The target is a bacterial GAF-domain containing protein.

Target sequence: MHTFHIHATDKAGIYQEILPQIQSLIEDETNLIANLANITAVLKEAFGWFWVGFYLVDTDKKQLVLGPFQGPLACTRIPYGRGVCGQSWAQEIPIVVEDVNTHPDHIACSSLSQSEIVVPVFNLRHQVIAVLDVDADKTAQFDDIDAEYLGKLAQIITTQHG

Starting minibinder sequence: MEMEMIVRDNDTDEVLARYTRDVTRDNAEAAFDEFFKLARLIGSGPMIMYAIGDDSWRLKFLDDDDDDDDDADFYIEIRLRDDN

Predicted starting complex, target first:
Amino acid sequence: MHTFHIHATDKAGIYQEILPQIQSLIEDETNLIANLANITAVLKEAFGWFWVGFYLVDTDKKQLVLGPFQGPLACTRIPYGRGVCGQSWAQEIPIVVEDVNTHPDHIACSSLSQSEIVVPVFNLRHQVIAVLDVDADKTAQFDDIDAEYLGKLAQIITTQHG
Amino acid sequence: MEMEMIVRDNDTDEVLARYTRDVTRDNAEAAFDEFFKLARLIGSGPMIMYAIGDDSWRLKFLDDDDDDDDDADFYIEIRLRDDN
């Protein structure tokens, strides 16, 4: 049984504390879905985000399929290149949306989402296998700090499951 | 329509370089991809995209080396404009 310890109150400090604990949590589990589920639970506990989850690449259908998440109901399928998640998959980079109401290709799975960050997860051959999607119910909640540390989290997943 | 890629100084927002392409609905995606590739070539470190409007994007670079050979830290804007 794992217990997480979070003492920092600033965003960067929280990331710095939880990332090593996440790495330890997942290193002995070989099932990707199990590890992604636990990761969303840790992130929800640490940050209290409105929604946090993974979408998994289905290469045959060229779409993202809803994986483990925390928060309200979400879209189950997102086409390649559509929405912030599809764009992060296609462009292979993190995307920050400061205000979803100004972004025309935002797929509105919840009317309460106001800002979003999406970070791609790669296998060892640099192919996107998933995206990590985080939504907040306030604008401008994500920045370079989130992109940096969620990128490092994605690399931890890559190392374990790539 | 015209797609622009603008390189700006992080501190002053002054334009350091400007690239333009005439585009149509059919080729705007390809033009964006060309500018995106150029952005990867001239920047260093991991790149982040900010979606900041209907037809505009900002690209920023993590871990930009303050000791590098370039004269200034920069960010990149890509935007789609109507010809007027």

All structures and binding outcomes described here come from computation, and none has been measured.

## Mutant 1: F36V/P46M

With F36V/P46M, computed binding goes up. In the binder's first helix, F36 lies against target Q91 and I93, whereas the smaller valine reaches only Q91. In the third strand, P46 has no lasting contact, but methionine extends to target P94, A147 and E148. Binder I48 meanwhile loses touch with target P94 and D144, and binder D54 gives up its backbone hydrogen bond to target T102. The methionine's added nonpolar contact plausibly outweighs these losses, although neither mutation is tested alone. Both are carried into the running best.

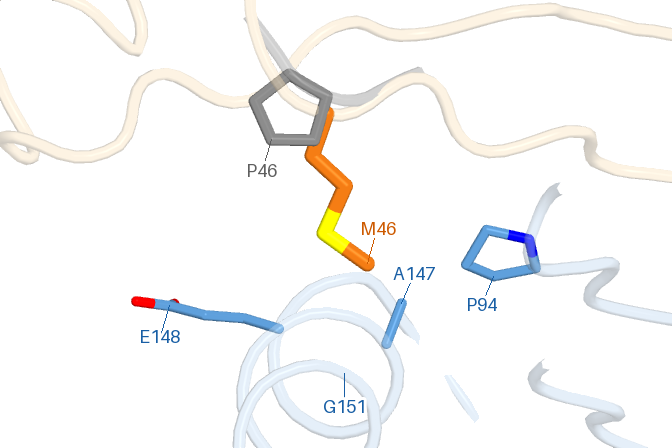
P46M near target P94, A147, E148 and G151, with the old side chain in gray, the new one in orange and target residues in blue. The close-ups each come from a single predicted structure, whose polar contacts are dashed; the text counts only contacts that most of the models share.

## Mutant 2: I48M/M49L

I48M/M49L is predicted to weaken binding sharply. Both positions lie in the binder's third strand, which pairs with a strand of the target. Leucine preserves the contacts of M49 with target I93 and I95, along with its backbone hydrogen bonds to P94 and V96. M48 adds target P94 to its contact with A147, while binder M46 loses A147. The neighboring methionines may compete for space, but such modest shifts do not explain so large a drop. The pair is discarded.

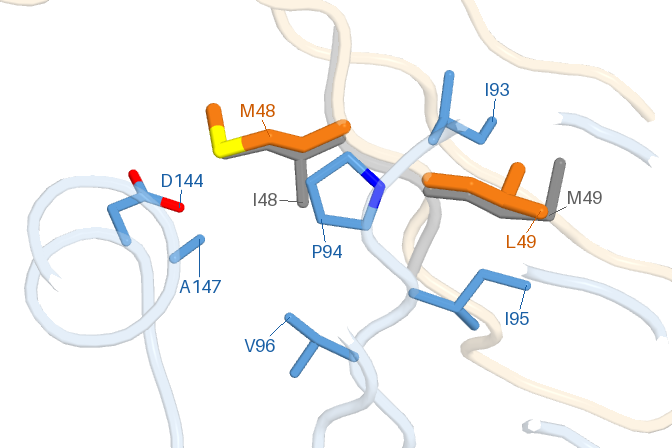
I48M and M49L beside target I93, P94, I95, V96, D144 and A147.

## Mutant 3: F32Q/M49S

Predicted affinity falls with F32Q/M49S. Position 32, in the binder's first helix, only grazes target Q91 with either side chain. S49 retains the strand pairing and still meets target I93 and I95, though serine offers these isoleucines far less nonpolar surface than methionine does. Binder E29 also comes close to the similarly charged target D105. Either effect could contribute, and neither mutation is kept.

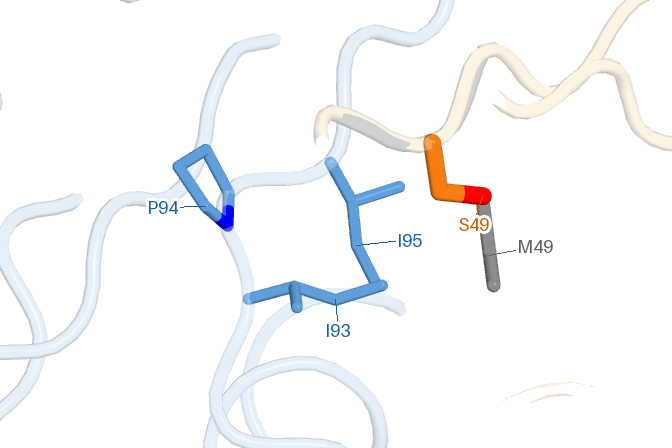
M49S next to target I93, P94 and I95.

## Mutant 4: R40L

R40L lowers computed binding. In the running best, this arginine of the first helix lightly brushes target Q91, E92 and I93, while leucine brushes only I93. A long, positively charged side chain may suit the neighborhood of the acidic E92, although the contacts are too faint to establish this. R40 stays.

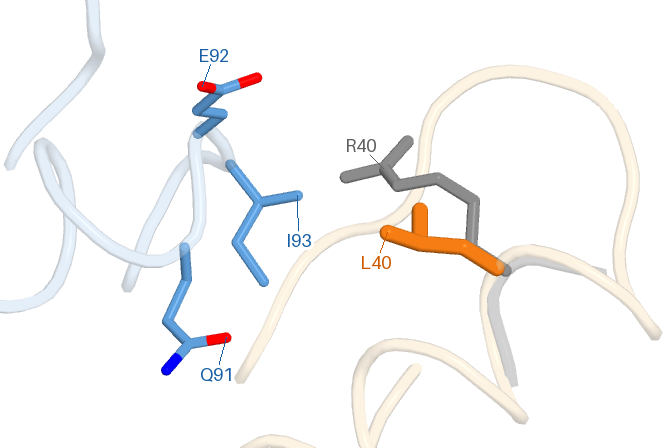
R40L facing target Q91, E92 and I93.

## Mutant 5: G53S

G53S is predicted to strengthen binding. In the binder's third strand, glycine makes only slight contact with target T102, and serine extends this to H103. The clearer gains lie elsewhere: binder I52 forms a backbone hydrogen bond to target T102, binder F32 settles against target Q91, and binder I48 regains target D144. Serine allows fewer backbone conformations than glycine, so it may steady the strand in a shape that fits the target. The running best now carries F36V/P46M/G53S.

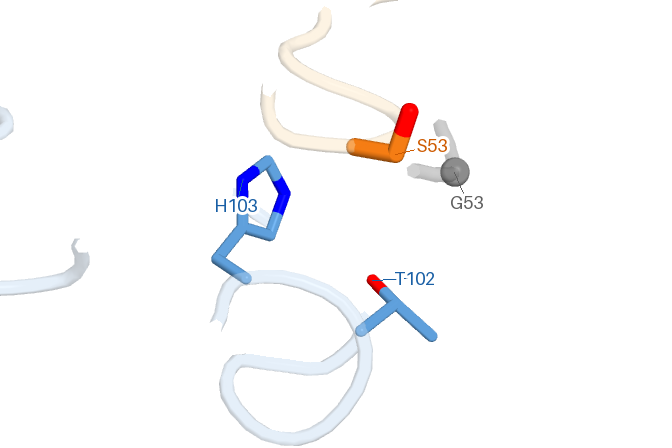
G53S alongside target T102 and H103.

## Mutant 6: F32I/A51L

Computed binding goes down with F32I/A51L. In the third strand, leucine keeps the backbone hydrogen bonds of A51 to target V96 and H103 and adds side-chain contact with I95, V97 and H103. However, the helix contact with target Q91 fades when F32 becomes isoleucine, and binder D54 loses its hydrogen bond to the backbone of target D105. These losses may outweigh the extra packing. The running best is unchanged.

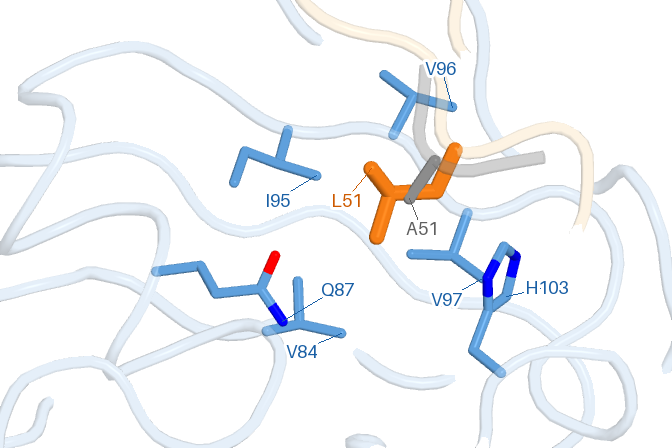
A51L among target V84, Q87, I95, V96, V97 and H103.

## Mutant 7: A51P/K60R

A51P/K60R leaves predicted affinity about level. Proline, which has no backbone amide hydrogen, loses the hydrogen bonds of A51 to target V96 and H103, and instead rests against I95, V97 and H103. In the fourth strand, arginine preserves the salt bridge of K60 to target D144 and adds packing there, while binder I48 picks up target P94. Gains and losses may simply cancel. Neither mutation is adopted.

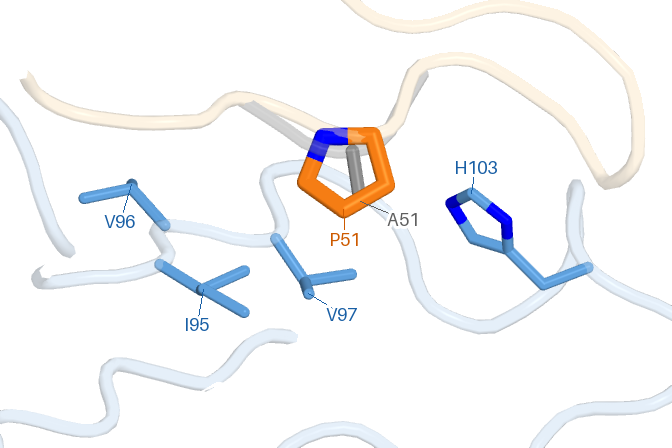
A51P beside target I95, V96, V97 and H103.

## Mutant 8: I48V/D63N

Computed binding is essentially unchanged by I48V/D63N. Valine, a carbon shorter than isoleucine, holds on to target A147 but no longer reaches D144. Binder position 63 lies in a loop and makes no persistent target contact in either form. Position 48 therefore seems to tolerate a smaller branched, nonpolar side chain, but the running best retains I48 and D63.

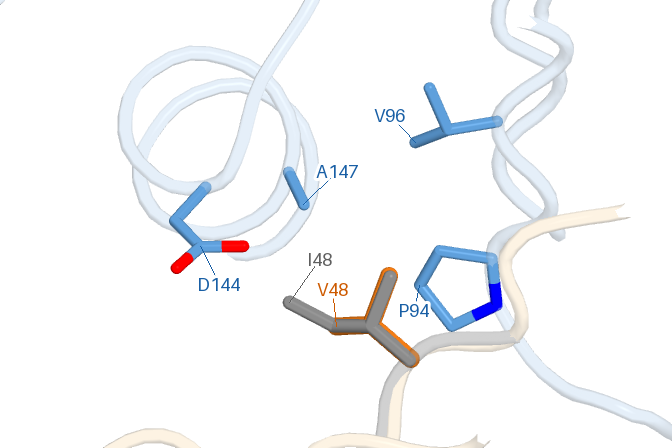
I48V with target P94, V96, D144 and A147.

## Mutant 9: I52N/L62K

For I52N/L62K, predicted affinity falls. In the third strand, N52 hydrogen-bonds to the side chain and backbone of target E98, keeping the backbone bond to T102 but losing that to H103. In the fourth strand, K62 adds a salt bridge to target D144, which leucine merely touches, and reaches E148.

Elsewhere, binder Y50 loses its hydrogen bond to the side chain of target D144, and binder M46 and D54 lose contact with target P94 and H103, respectively. The new polar interactions may displace more useful ones, and the pair is set aside.

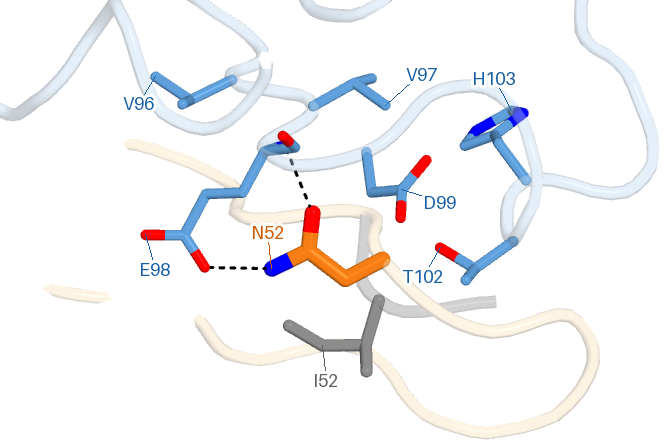
I52N near target V97, E98, T102 and H103.

## Mutant 10: Y50L

Y50L causes a large fall in predicted affinity. From the middle of the third strand, tyrosine lies across target V96 and E98 and hydrogen-bonds to both the backbone and side chain of D144. Leucine has neither the reach nor the hydroxyl, and only skims V96. Although binder I48 gains target P94, binder M46 loses target P94 and E148, and binder A51 loses its bond to target H103. The tyrosine appears to anchor the surrounding strand, and it is retained.

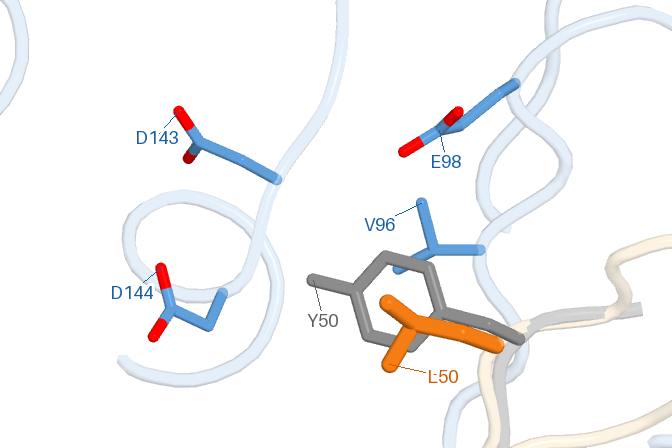
Y50L opposite target V96, E98, D143 and D144.

## Mutant 11: M49Y/Y50F

Computed binding drops steeply with M49Y/Y50F. The complex cannot be modelled reliably, so the new contacts are unknown. Phenylalanine lacks the hydroxyl that suits Y50 to target D144, and a tyrosine ring may be too bulky where M49 meets target I93 and I95. Either could unsettle the strand pairing, and this mutant cannot distinguish them. Neither is carried forward.

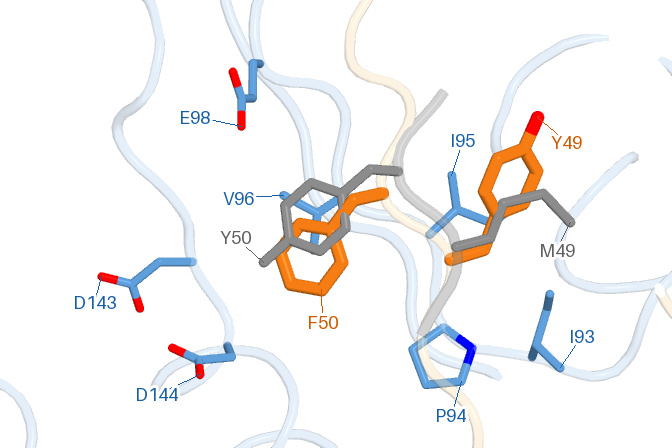
M49Y and Y50F with target I93, P94, I95, V96, E98 and D144.

## Mutant 12: I48T

I48T is predicted to weaken binding. Threonine keeps target A147 and gains P94 but loses D144, while binder M46 is no longer in contact with P94. Valine, of similar size, also loses D144 in mutant 8 without an evident penalty. The likelier cause is therefore a polar hydroxyl set against the nonpolar target P94 and A147, perhaps together with the lost M46 contact. Isoleucine remains in place.

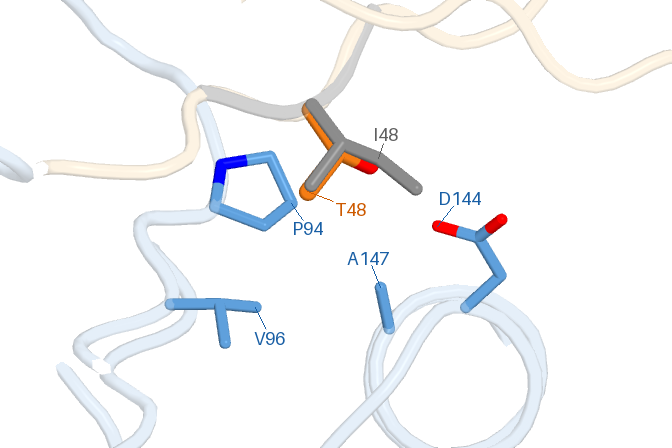
I48T near target P94, V96, D144 and A147.

## Mutant 13: M5L/D54N

M5L/D54N makes little difference to computed binding. Position 5, in the binder's first strand, has no stable target contact with either residue. In the loop after the third strand, N54 removes the like-charge pairing with target D105 while keeping the hydrogen bond to its backbone and the contact with P104. It also hydrogen-bonds to target H103, but binder A51 loses its own bond to that histidine, which may offset the benefit. The running best stands.

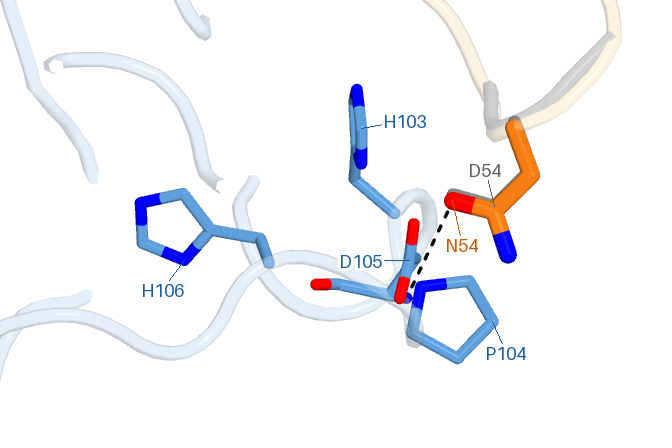
D54N beside target H103, P104, D105 and H106.

## Mutant 14: M46W/Y50I

With M46W/Y50I, computed binding goes down markedly. Tryptophan leaves target P94 and A147 and lies along E148, G151, K152 and Q155. Isoleucine still touches target V96 and E98 but cannot make the tyrosine's hydrogen bonds to D144.

Binder A51 gains contact with target V97 and a backbone bond to E98, and binder I48 gains target P94. Against this, binder F32, A51 and I52 lose their links to target Q91, H103 and T102, respectively. Given mutant 10, removing the tyrosine could account for the drop, so the effect of tryptophan remains uncertain. Both are rejected.

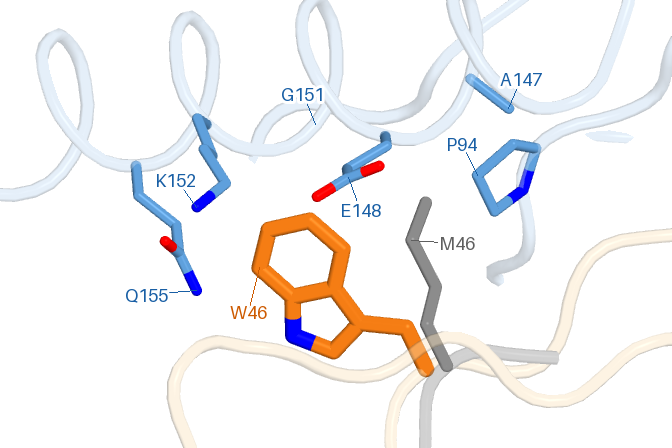
M46W with target P94, A147, E148, G151, K152 and Q155.

## Mutant 15: N27T

Predicted affinity holds roughly steady with N27T. The position lies in a binder loop where neither asparagine nor threonine engages the target, so exchanging one small polar residue for another would be expected to matter little. The mutation is not taken up.

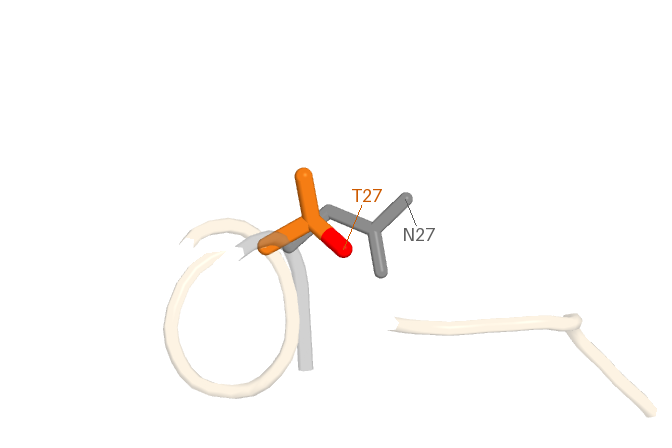
N27T, with no target residue near enough to be drawn.

## Mutant 16: L59R

L59R is predicted to weaken binding severely. This fourth-strand leucine has only marginal contact with target I93, and the arginine mutant yields no dependable bound structure. So slight a contact does not explain the result. A long, charged side chain might disturb the binder's own packing or crowd the target, but both ideas are conjecture. L59 is kept.

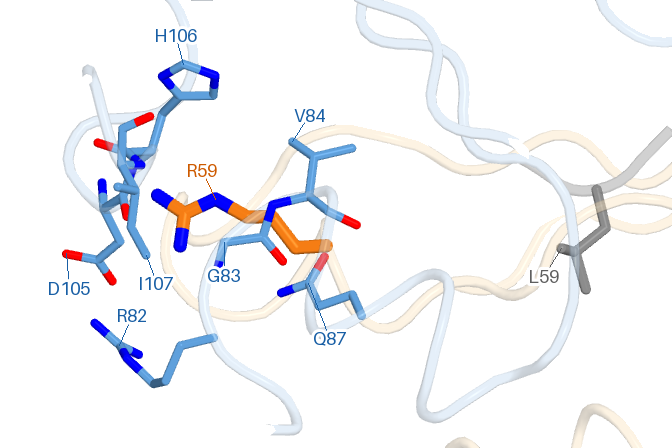
L59R laid onto the earlier design's pose, near target R82, G83, V84, Q87, D105, H106 and I107.

## Mutant 17: M46E/A51W

Computed binding declines with M46E/A51W. Glutamate gives up the methionine's contacts with target P94, A147 and E148 and only grazes Q155, perhaps because its charge is poorly suited to a nonpolar patch bordered by an acid. W51 preserves the backbone bonds to target V96 and H103 and reaches G83, V84, Q87, I95 and H103. As in mutant 6, added bulk at position 51 accompanies a predicted loss, but the partner mutation could be responsible in both cases. The pair is not retained.

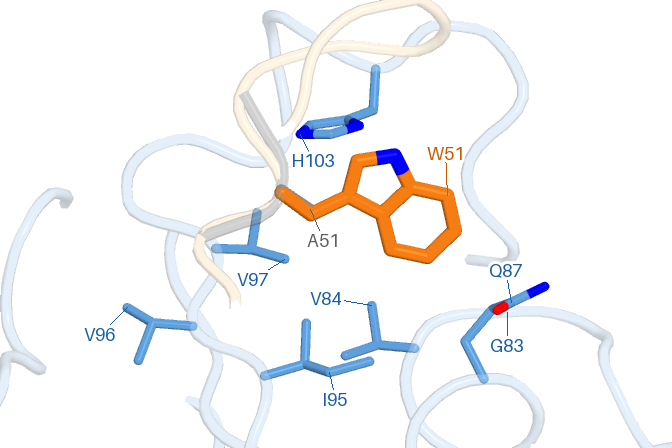
A51W among target G83, V84, Q87, I95, V96, V97 and H103.

## The resulting design

The best design overall is mutant 5, which carries F36V/P46M/G53S. Its predicted binding is far stronger than that of the starting design, and its interface is modelled with confidence.

Final sequence: MEMEMIVRDNDTDEVLARYTRDVTRDNAEAAFDEFVKLARLIGSGMMIMYAISDDSWRLKFLDDDDDDDDDADFYIEIRLRDDN

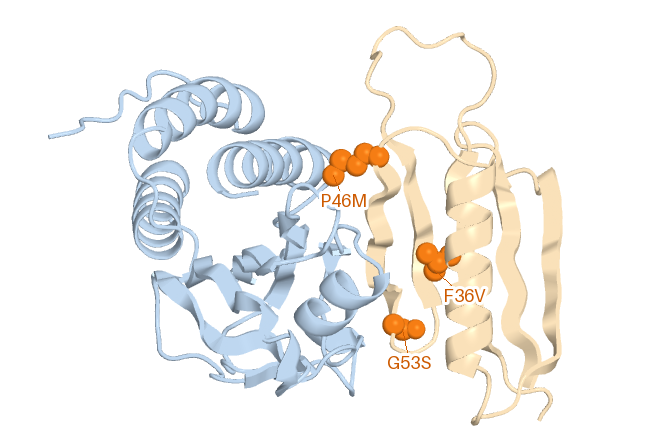
The whole final complex, with the target in pale blue, the binder in pale orange and the side chains that differ from the start as orange spheres.

## What the target asks of a binder

The predictions favor a binder strand that pairs with target P94 and V96 through the backbone of positions 49 and 51, and continues to target T102 and H103 through position 52. The clearest side-chain preference is tyrosine at 50, whose ring covers target V96 and E98 and whose hydroxyl can bond to D144. Serine is favored over glycine at 53.

Nonpolar side chains suit the start of this strand: methionine at 46 and isoleucine or valine at 48 for the patch around target P94 and A147, and methionines at 47 and 49 for target I93 and I95. The evidence at 46 and 49 comes only from paired mutations. Around the strand, the favored design places F32, D33 and V36 against target Q91, D54 along the target loop from H103 to D105, and L62 against target D144. A positive residue at 60 supplies a salt bridge to that same aspartate.

The predictions argue against replacing Y50, placing threonine at 48, exchanging R40 for leucine or introducing arginine at 59. Larger residues at 51 and added polar contacts at 52 and 62 bring no computed benefit in the combinations tried, so new contacts appear worth pursuing chiefly where they leave the existing ones intact.